The target is 6-carboxy-5,6,7,8-tetrahydropterin synthase from Alphaproteobacteria.

Target sequence: MIEITQEFGFDAAHYLEGAPEYRRMHGHSFYAEVTLRGEPDPETGFLRDFGEVDATLKSIRELLDHRLLNEIEGLSKPTLENLARFIFEKARAQLPEVARVKLRRPSYGQTCVYEL

Starting minibinder: GRYLSAEEAARLIAESPAFWAGIAIQVYRDHKDDPDRSGEVLEEILANGVKDSPQRREFFRGLRAELSPEEAGRLLERALAGMTPEERARFLQ

All structures and outcomes here are computed, with each change judged from a predicted interface rather than measured.

What does Glu44Met + Gly62Val do to the starting binder, our first parent? Glu44 lies against target Met25 and hydrogen-bonds to its backbone, while Gly62 has no steady contact. Predicted affinity falls sharply, and no reliable pose emerges. Methionine cannot make that hydrogen bond, though valine could also disturb the binder's fourth helix.

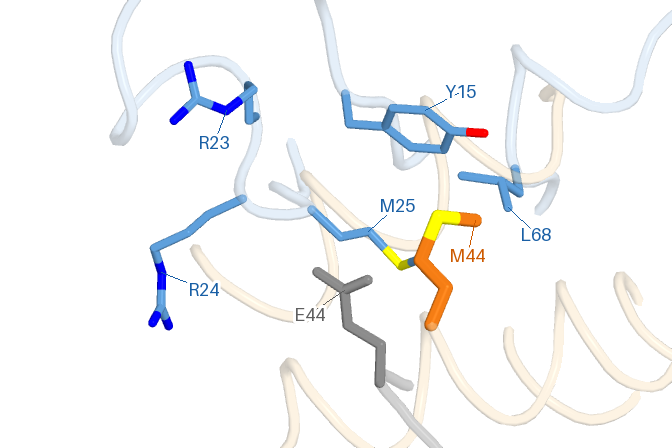
Glu44Met, overlaid on the parent's pose near target Arg24 and Met25, with the old side chain gray, the new one orange and target residues blue. Each close-up shows one of several predicted models, with close polar atoms joined by dashes; a bond that most other predictions lack is treated as absent in the text.

How does Ala6Tyr + Ile23Leu + Gln26Glu fare? Ala6 is free of the target, but in the second helix Ile23 rests on target His66 and Arg67, and Gln26 on Arg67. The trial is predicted to be strongly deleterious, leaving the binder's placement uncertain. Glutamate might seem suited to arginine, but any benefit could be outweighed by leucine's different branching or tyrosine's bulk.

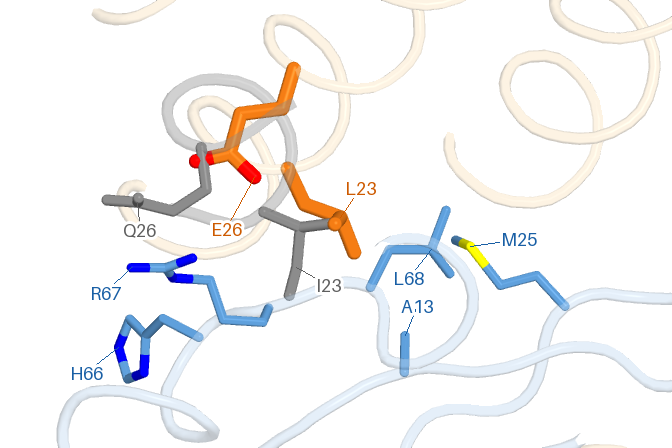
Ile23Leu and Gln26Glu beside target His66, Arg67 and Leu68.

What follows from Ile13Leu + Phe19Leu + His31Tyr? Ile13 touches target Asp11, Phe19 spans target Asp11, Ala12, Gly27 and His66, and His31 hydrogen-bonds to target Glu71. Predicted affinity drops steeply, with no dependable pose. Leucine may cover less of that broad patch than phenylalanine's flat ring, although the trial cannot separate the substitutions.

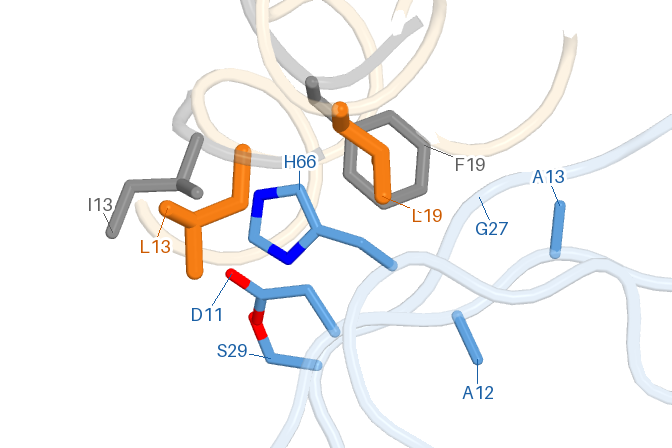
Phe19Leu and Ile13Leu near target Asp11, Ala12, Gly27 and His66.

And Phe19Asp + Val27Pro + Glu44Asp? Phe19 covers the same patch, Val27 meets target Leu68, and Glu44 reaches target Met25. This is predicted to be highly deleterious, and the complex is unresolved. Each substitution is suspect: Asp19 brings negative charge toward target Asp11, proline interrupts a helix's backbone hydrogen bonds, and Asp44 has less reach.

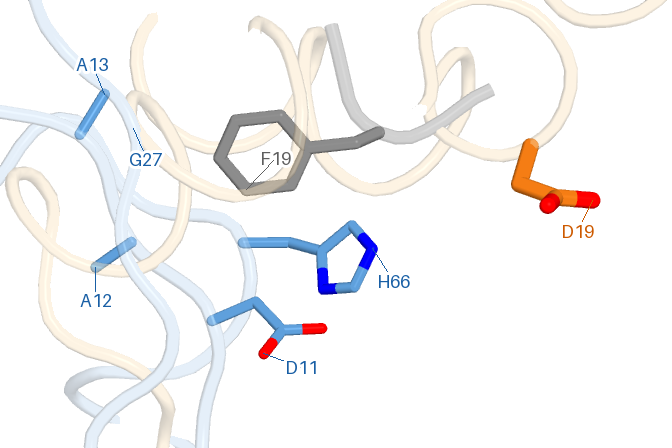
Phe19Asp, overlaid on the parent's pose by target Asp11, Gly27 and His66.

What about Trp20Leu + Gln26Trp + Glu44Trp? Trp20 lies across target Ala13, Met25, His26 and Gly27, while Gln26 contacts target Arg67 and Glu44 target Met25. Predicted affinity falls far, and no convincing pose remains. Leucine probably cannot replace so wide a ring, and the new tryptophans may crowd sites that held slender polar side chains.

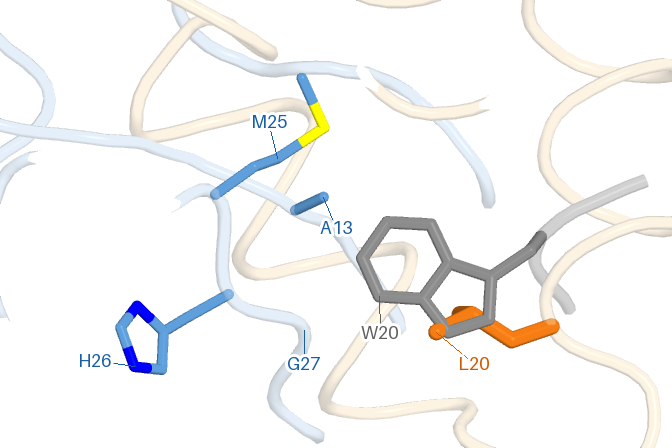
Trp20Leu, overlaid on the parent's pose by target Ala13, Met25, His26 and Gly27.

Where does Ala6Pro + Ile13Leu + Gln26Asn lead? Ala6 makes no steady contact, Ile13 sits on target Asp11, and Gln26 on target Arg67. Predicted affinity rises, and this becomes the parent. Asn26 keeps Arg67 and adds a hydrogen bond to the backbone of target His66, Leu13 keeps Asp11, and Pro6 grazes target Pro106. Binder Val27 and His31 lose packing on target Leu68 and Glu71. The shorter amide's new bond plausibly drives the gain, and Leu13 now looks an unlikely cause of the earlier loss.

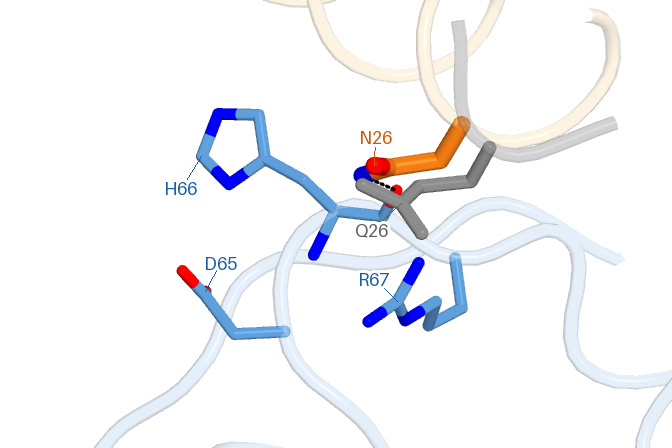
Gln26Asn beside target Asp65, His66 and Arg67.

What happens with Gly22Met + Asp30Glu? Gly22 only brushes target His66, as Asp30 does target Arg67. The pair is predicted to be deleterious and is dropped. Yet Met22 settles against His66, Glu30 forms a salt bridge with Arg67, binder His31 regains packing on target Glu71, and binder Asn48 hydrogen-bonds to target Arg24. These added contacts do not explain the decline.

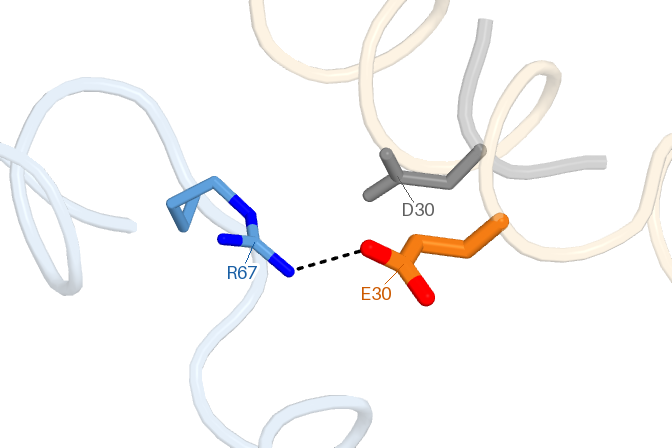
Asp30Glu beside target Arg67.

How does the parent take Asp30Gly + Glu44Arg + Asn48His? Asp30 skims target Arg67, Glu44 hydrogen-bonds to the backbone of target Met25, and Asn48 lightly touches that methionine. Predicted affinity plunges, with no trustworthy pose. Glycine may loosen the second helix, and Arg44 puts positive charge near the target's Arg23 and Arg24.

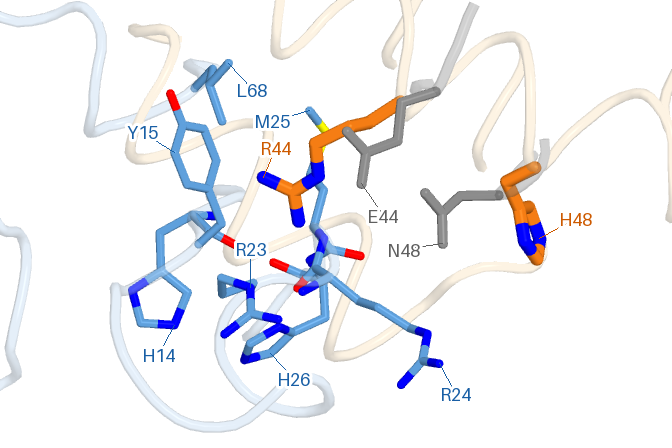
Glu44Arg and Asn48His, overlaid on the parent's pose by target Arg23, Arg24 and Met25.

What comes of Glu7Gln + Val27Met + Asn48His? Glu7 rests on target Pro106, while Val27 and Asn48 just reach target Leu68 and Met25, respectively. The set is predicted to be neutral, so the parent stays. His48 lies against target Arg24 and hydrogen-bonds to Met25's backbone, and Met27 meets target Glu71. However, Gln7 only grazes target Ser107, and binder His31 loses its hydrogen bond to Glu71. Gains and losses may cancel, and His48 probably did not cause the preceding collapse.

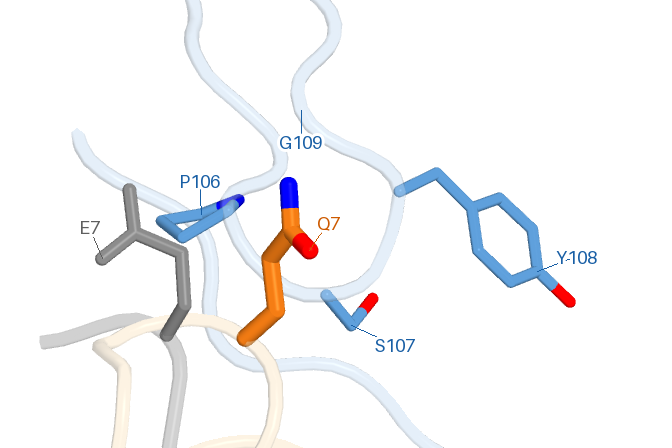
Glu7Gln near target Pro106 and Ser107.

Now, what of Glu7Leu + Ile23Asp + Val27Ala? Glu7 contacts target Pro106, Ile23 target His66 and Arg67, and Val27, faintly, target Leu68. The prediction is strongly deleterious, without a credible pose. Aspartate is the likeliest culprit, since it replaces a nonpolar contact with a charge that is costly to remove from water.

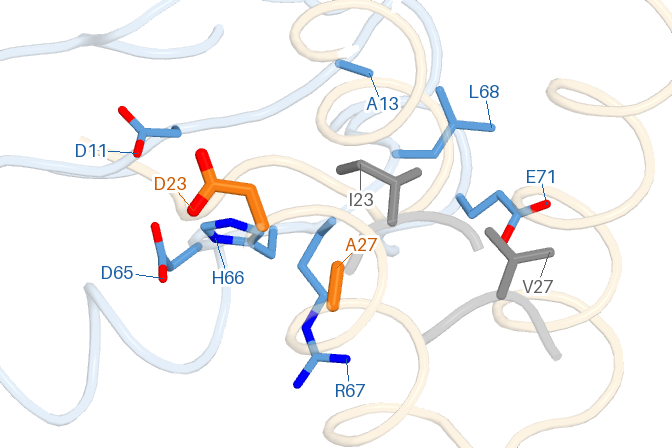
Ile23Asp and Val27Ala, overlaid on the parent's pose by target His66, Arg67 and Leu68.

What does Ile23Val + Val41Ile bring? Ile23 leans on target His66 and Arg67, and Val41, in the third helix, barely reaches target Met25, Leu68 and Glu71. The pair is predicted to be beneficial and becomes the parent. Val23 retains His66, while Ile41 now fits against Leu68 and Glu71. Both keep their branched, nonpolar character, and the extra carbon at 41 may fill a gap, though neither is tested alone.

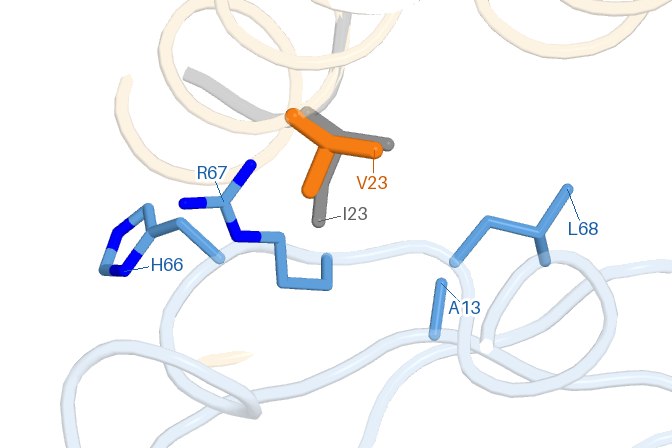
Ile23Val near target His66, Arg67 and Leu68.

How about Ala14Asp + Asn26Gln + Glu44Ser? In this parent Ala14 has no steady contact, Asn26 holds target His66's backbone and Arg67, and Glu44 lies on target Met25. Predicted affinity falls heavily, and the binder shifts. Asp14 hydrogen-bonds to the backbone of target Gly27, Gln26 bonds to Arg67 instead of His66, and Ser44 scarcely reaches Met25. The new bonds apparently cannot compensate for the contacts surrendered.

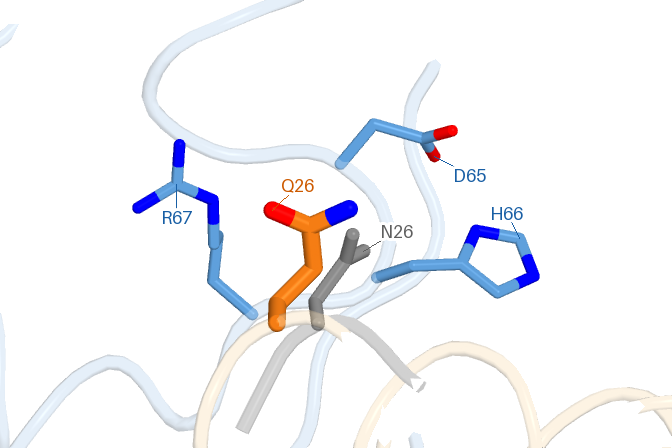
Asn26Gln beside target Asp65, His66 and Arg67.

What is the effect of Ala14Gly + Ile45Phe? Ala14 lacks a lasting contact, and Ile45 only skims target Met25. The pair is predicted to be very deleterious. Phe45 does press against Met25, and Gly14 gains nothing, so contacts offer little explanation. Glycine may weaken the first helix, or the ring may strain the binder's own packing.

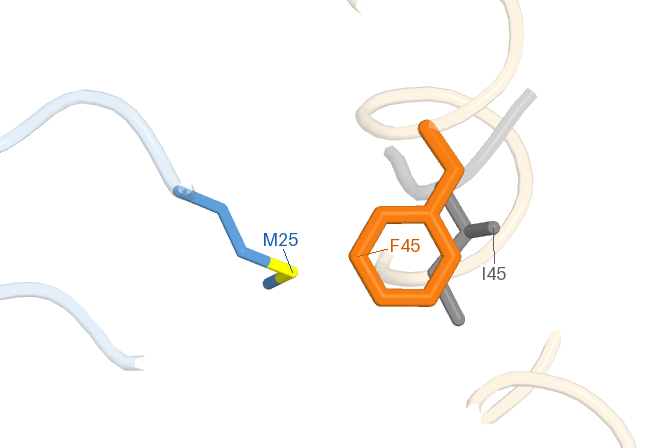
Ile45Phe beside target Met25.

How does Ala9Arg + Ser38Ala + Asn48Val turn out? Neither Ala9 nor Ser38 steadily touches the target, and Asn48 brushes target Arg24 and Met25. Predicted affinity rises, making this the parent. Val48 nestles against Arg24, while binder Ala10 and His31 gain packing on target Ser107 and Glu71. Valine may suit the nonpolar stretch of arginine's side chain, though Arg9 and Ala38, still without steady contacts, could help through the fold.

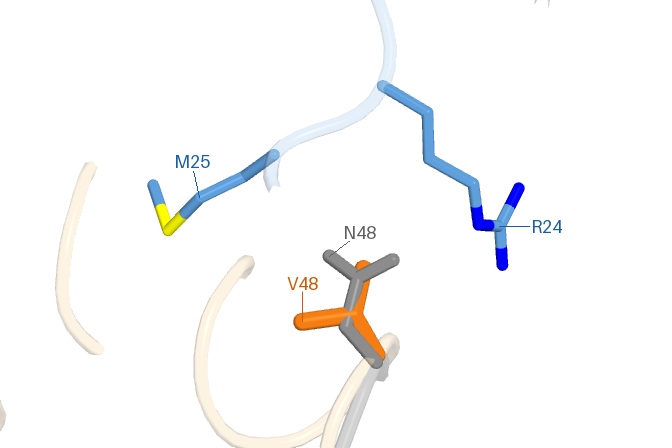
Asn48Val beside target Arg24 and Met25.

What about Ala10Thr + Asn26Tyr? Ala10 sits against target Ser107, and Asn26 bonds to target His66's backbone while touching Arg67. Predicted affinity drops greatly, and the pose becomes uncertain. Tyrosine is probably too long to reproduce asparagine's bond, and branched threonine may fit poorly in alanine's place.

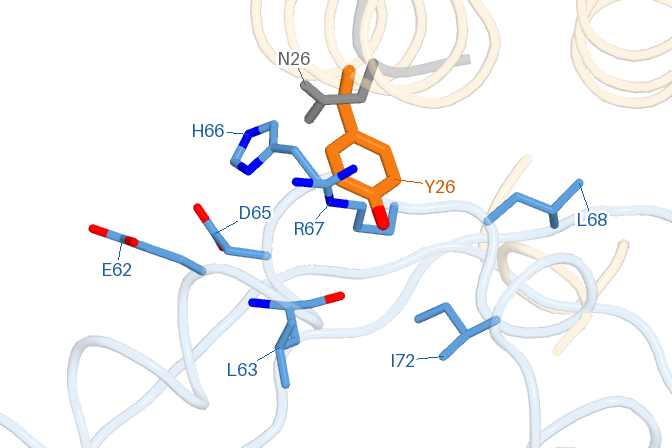
Asn26Tyr, overlaid on the parent's pose by target Asp65, His66 and Arg67.

Where does His31Lys + Phe60Leu + Gly62Ala leave things? His31 touches and hydrogen-bonds to target Glu71, while Phe60 and Gly62, in the fourth helix, have no steady contact. Predicted affinity is essentially unchanged, and the parent is kept. Lys31 maintains the packing and forms a salt bridge with Glu71, and the other two gain no contacts. Either polar partner seems to satisfy this glutamate.

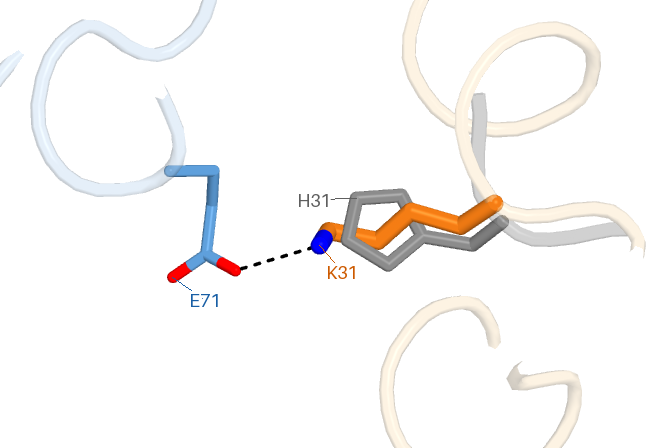
His31Lys beside target Glu71.

What results from Glu7Leu + Val23Ser + Glu44Tyr? These binder residues rest on target Pro106, His66 and Met25, respectively. The combination is predicted to be severely deleterious, with no reliable placement. Serine gives up nonpolar surface at 23, but Leu7 and substitutions at 44 also appear in earlier large losses, so the blame cannot be assigned.

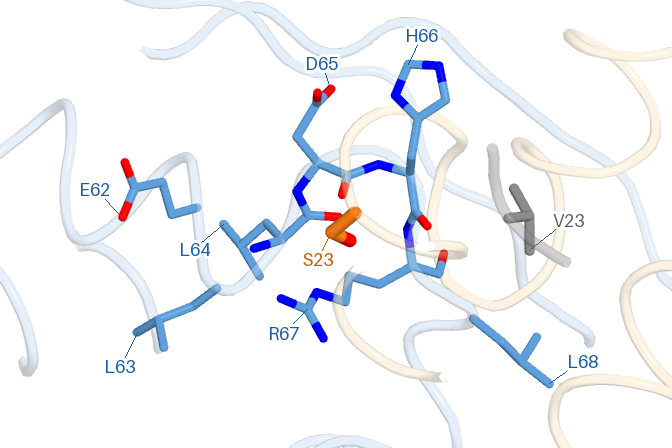
Val23Ser, overlaid on the parent's pose by target His66, Arg67 and Leu68.

The best design carries Ala6Pro + Ala9Arg + Ile13Leu + Ile23Val + Gln26Asn + Ser38Ala + Val41Ile + Asn48Val. Its predicted affinity is far above the start's, and its interface is modelled with confidence.

Final sequence: GRYLSPEERARLLAESPAFWAGVAINVYRDHKDDPDRAGEILEEILAVGVKDSPQRREFFRGLRAELSPEEAGRLLERALAGMTPEERARFLQ

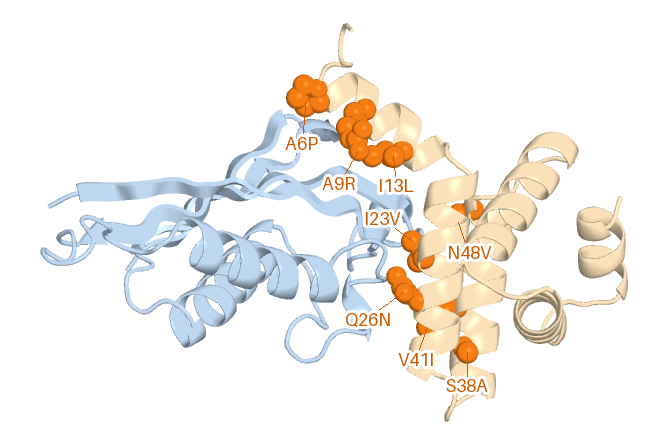
The final complex, with the target pale blue, the binder pale orange and side chains that differ from the start as orange spheres.

The predictions favor a second helix with broad aromatic rings: binder Phe19 over target Asp11, Ala12, Ala13, Gly27 and His66, and Trp20 over target Ala13, Met25 and His26. Target His66 also suits a branched nonpolar residue at binder position 23 and a short amide at 26 that reaches its backbone. Binder Asp30 pairs with target Arg67, and binder Arg37 with target Glu71, which also accepts histidine or lysine at 31.

Around these, the predictions favor modest packing. Binder Ile41 meets target Leu68 and Glu71, Glu44 meets target Met25, and Val48 meets target Arg24. In the first helix, Glu7 and Ala10 lie on target Pro106 and Ser107, and Leu13 on target Asp11 and Ser29.

The predictions argue against losing either aromatic ring, polar residues at 23, bulk at 26, proline or glycine in the middle of the contacting helices, and replacing Ala14 or Glu44. Because substitutions always came in groups, these are tendencies, and extra contacts alone do not guarantee higher predicted affinity.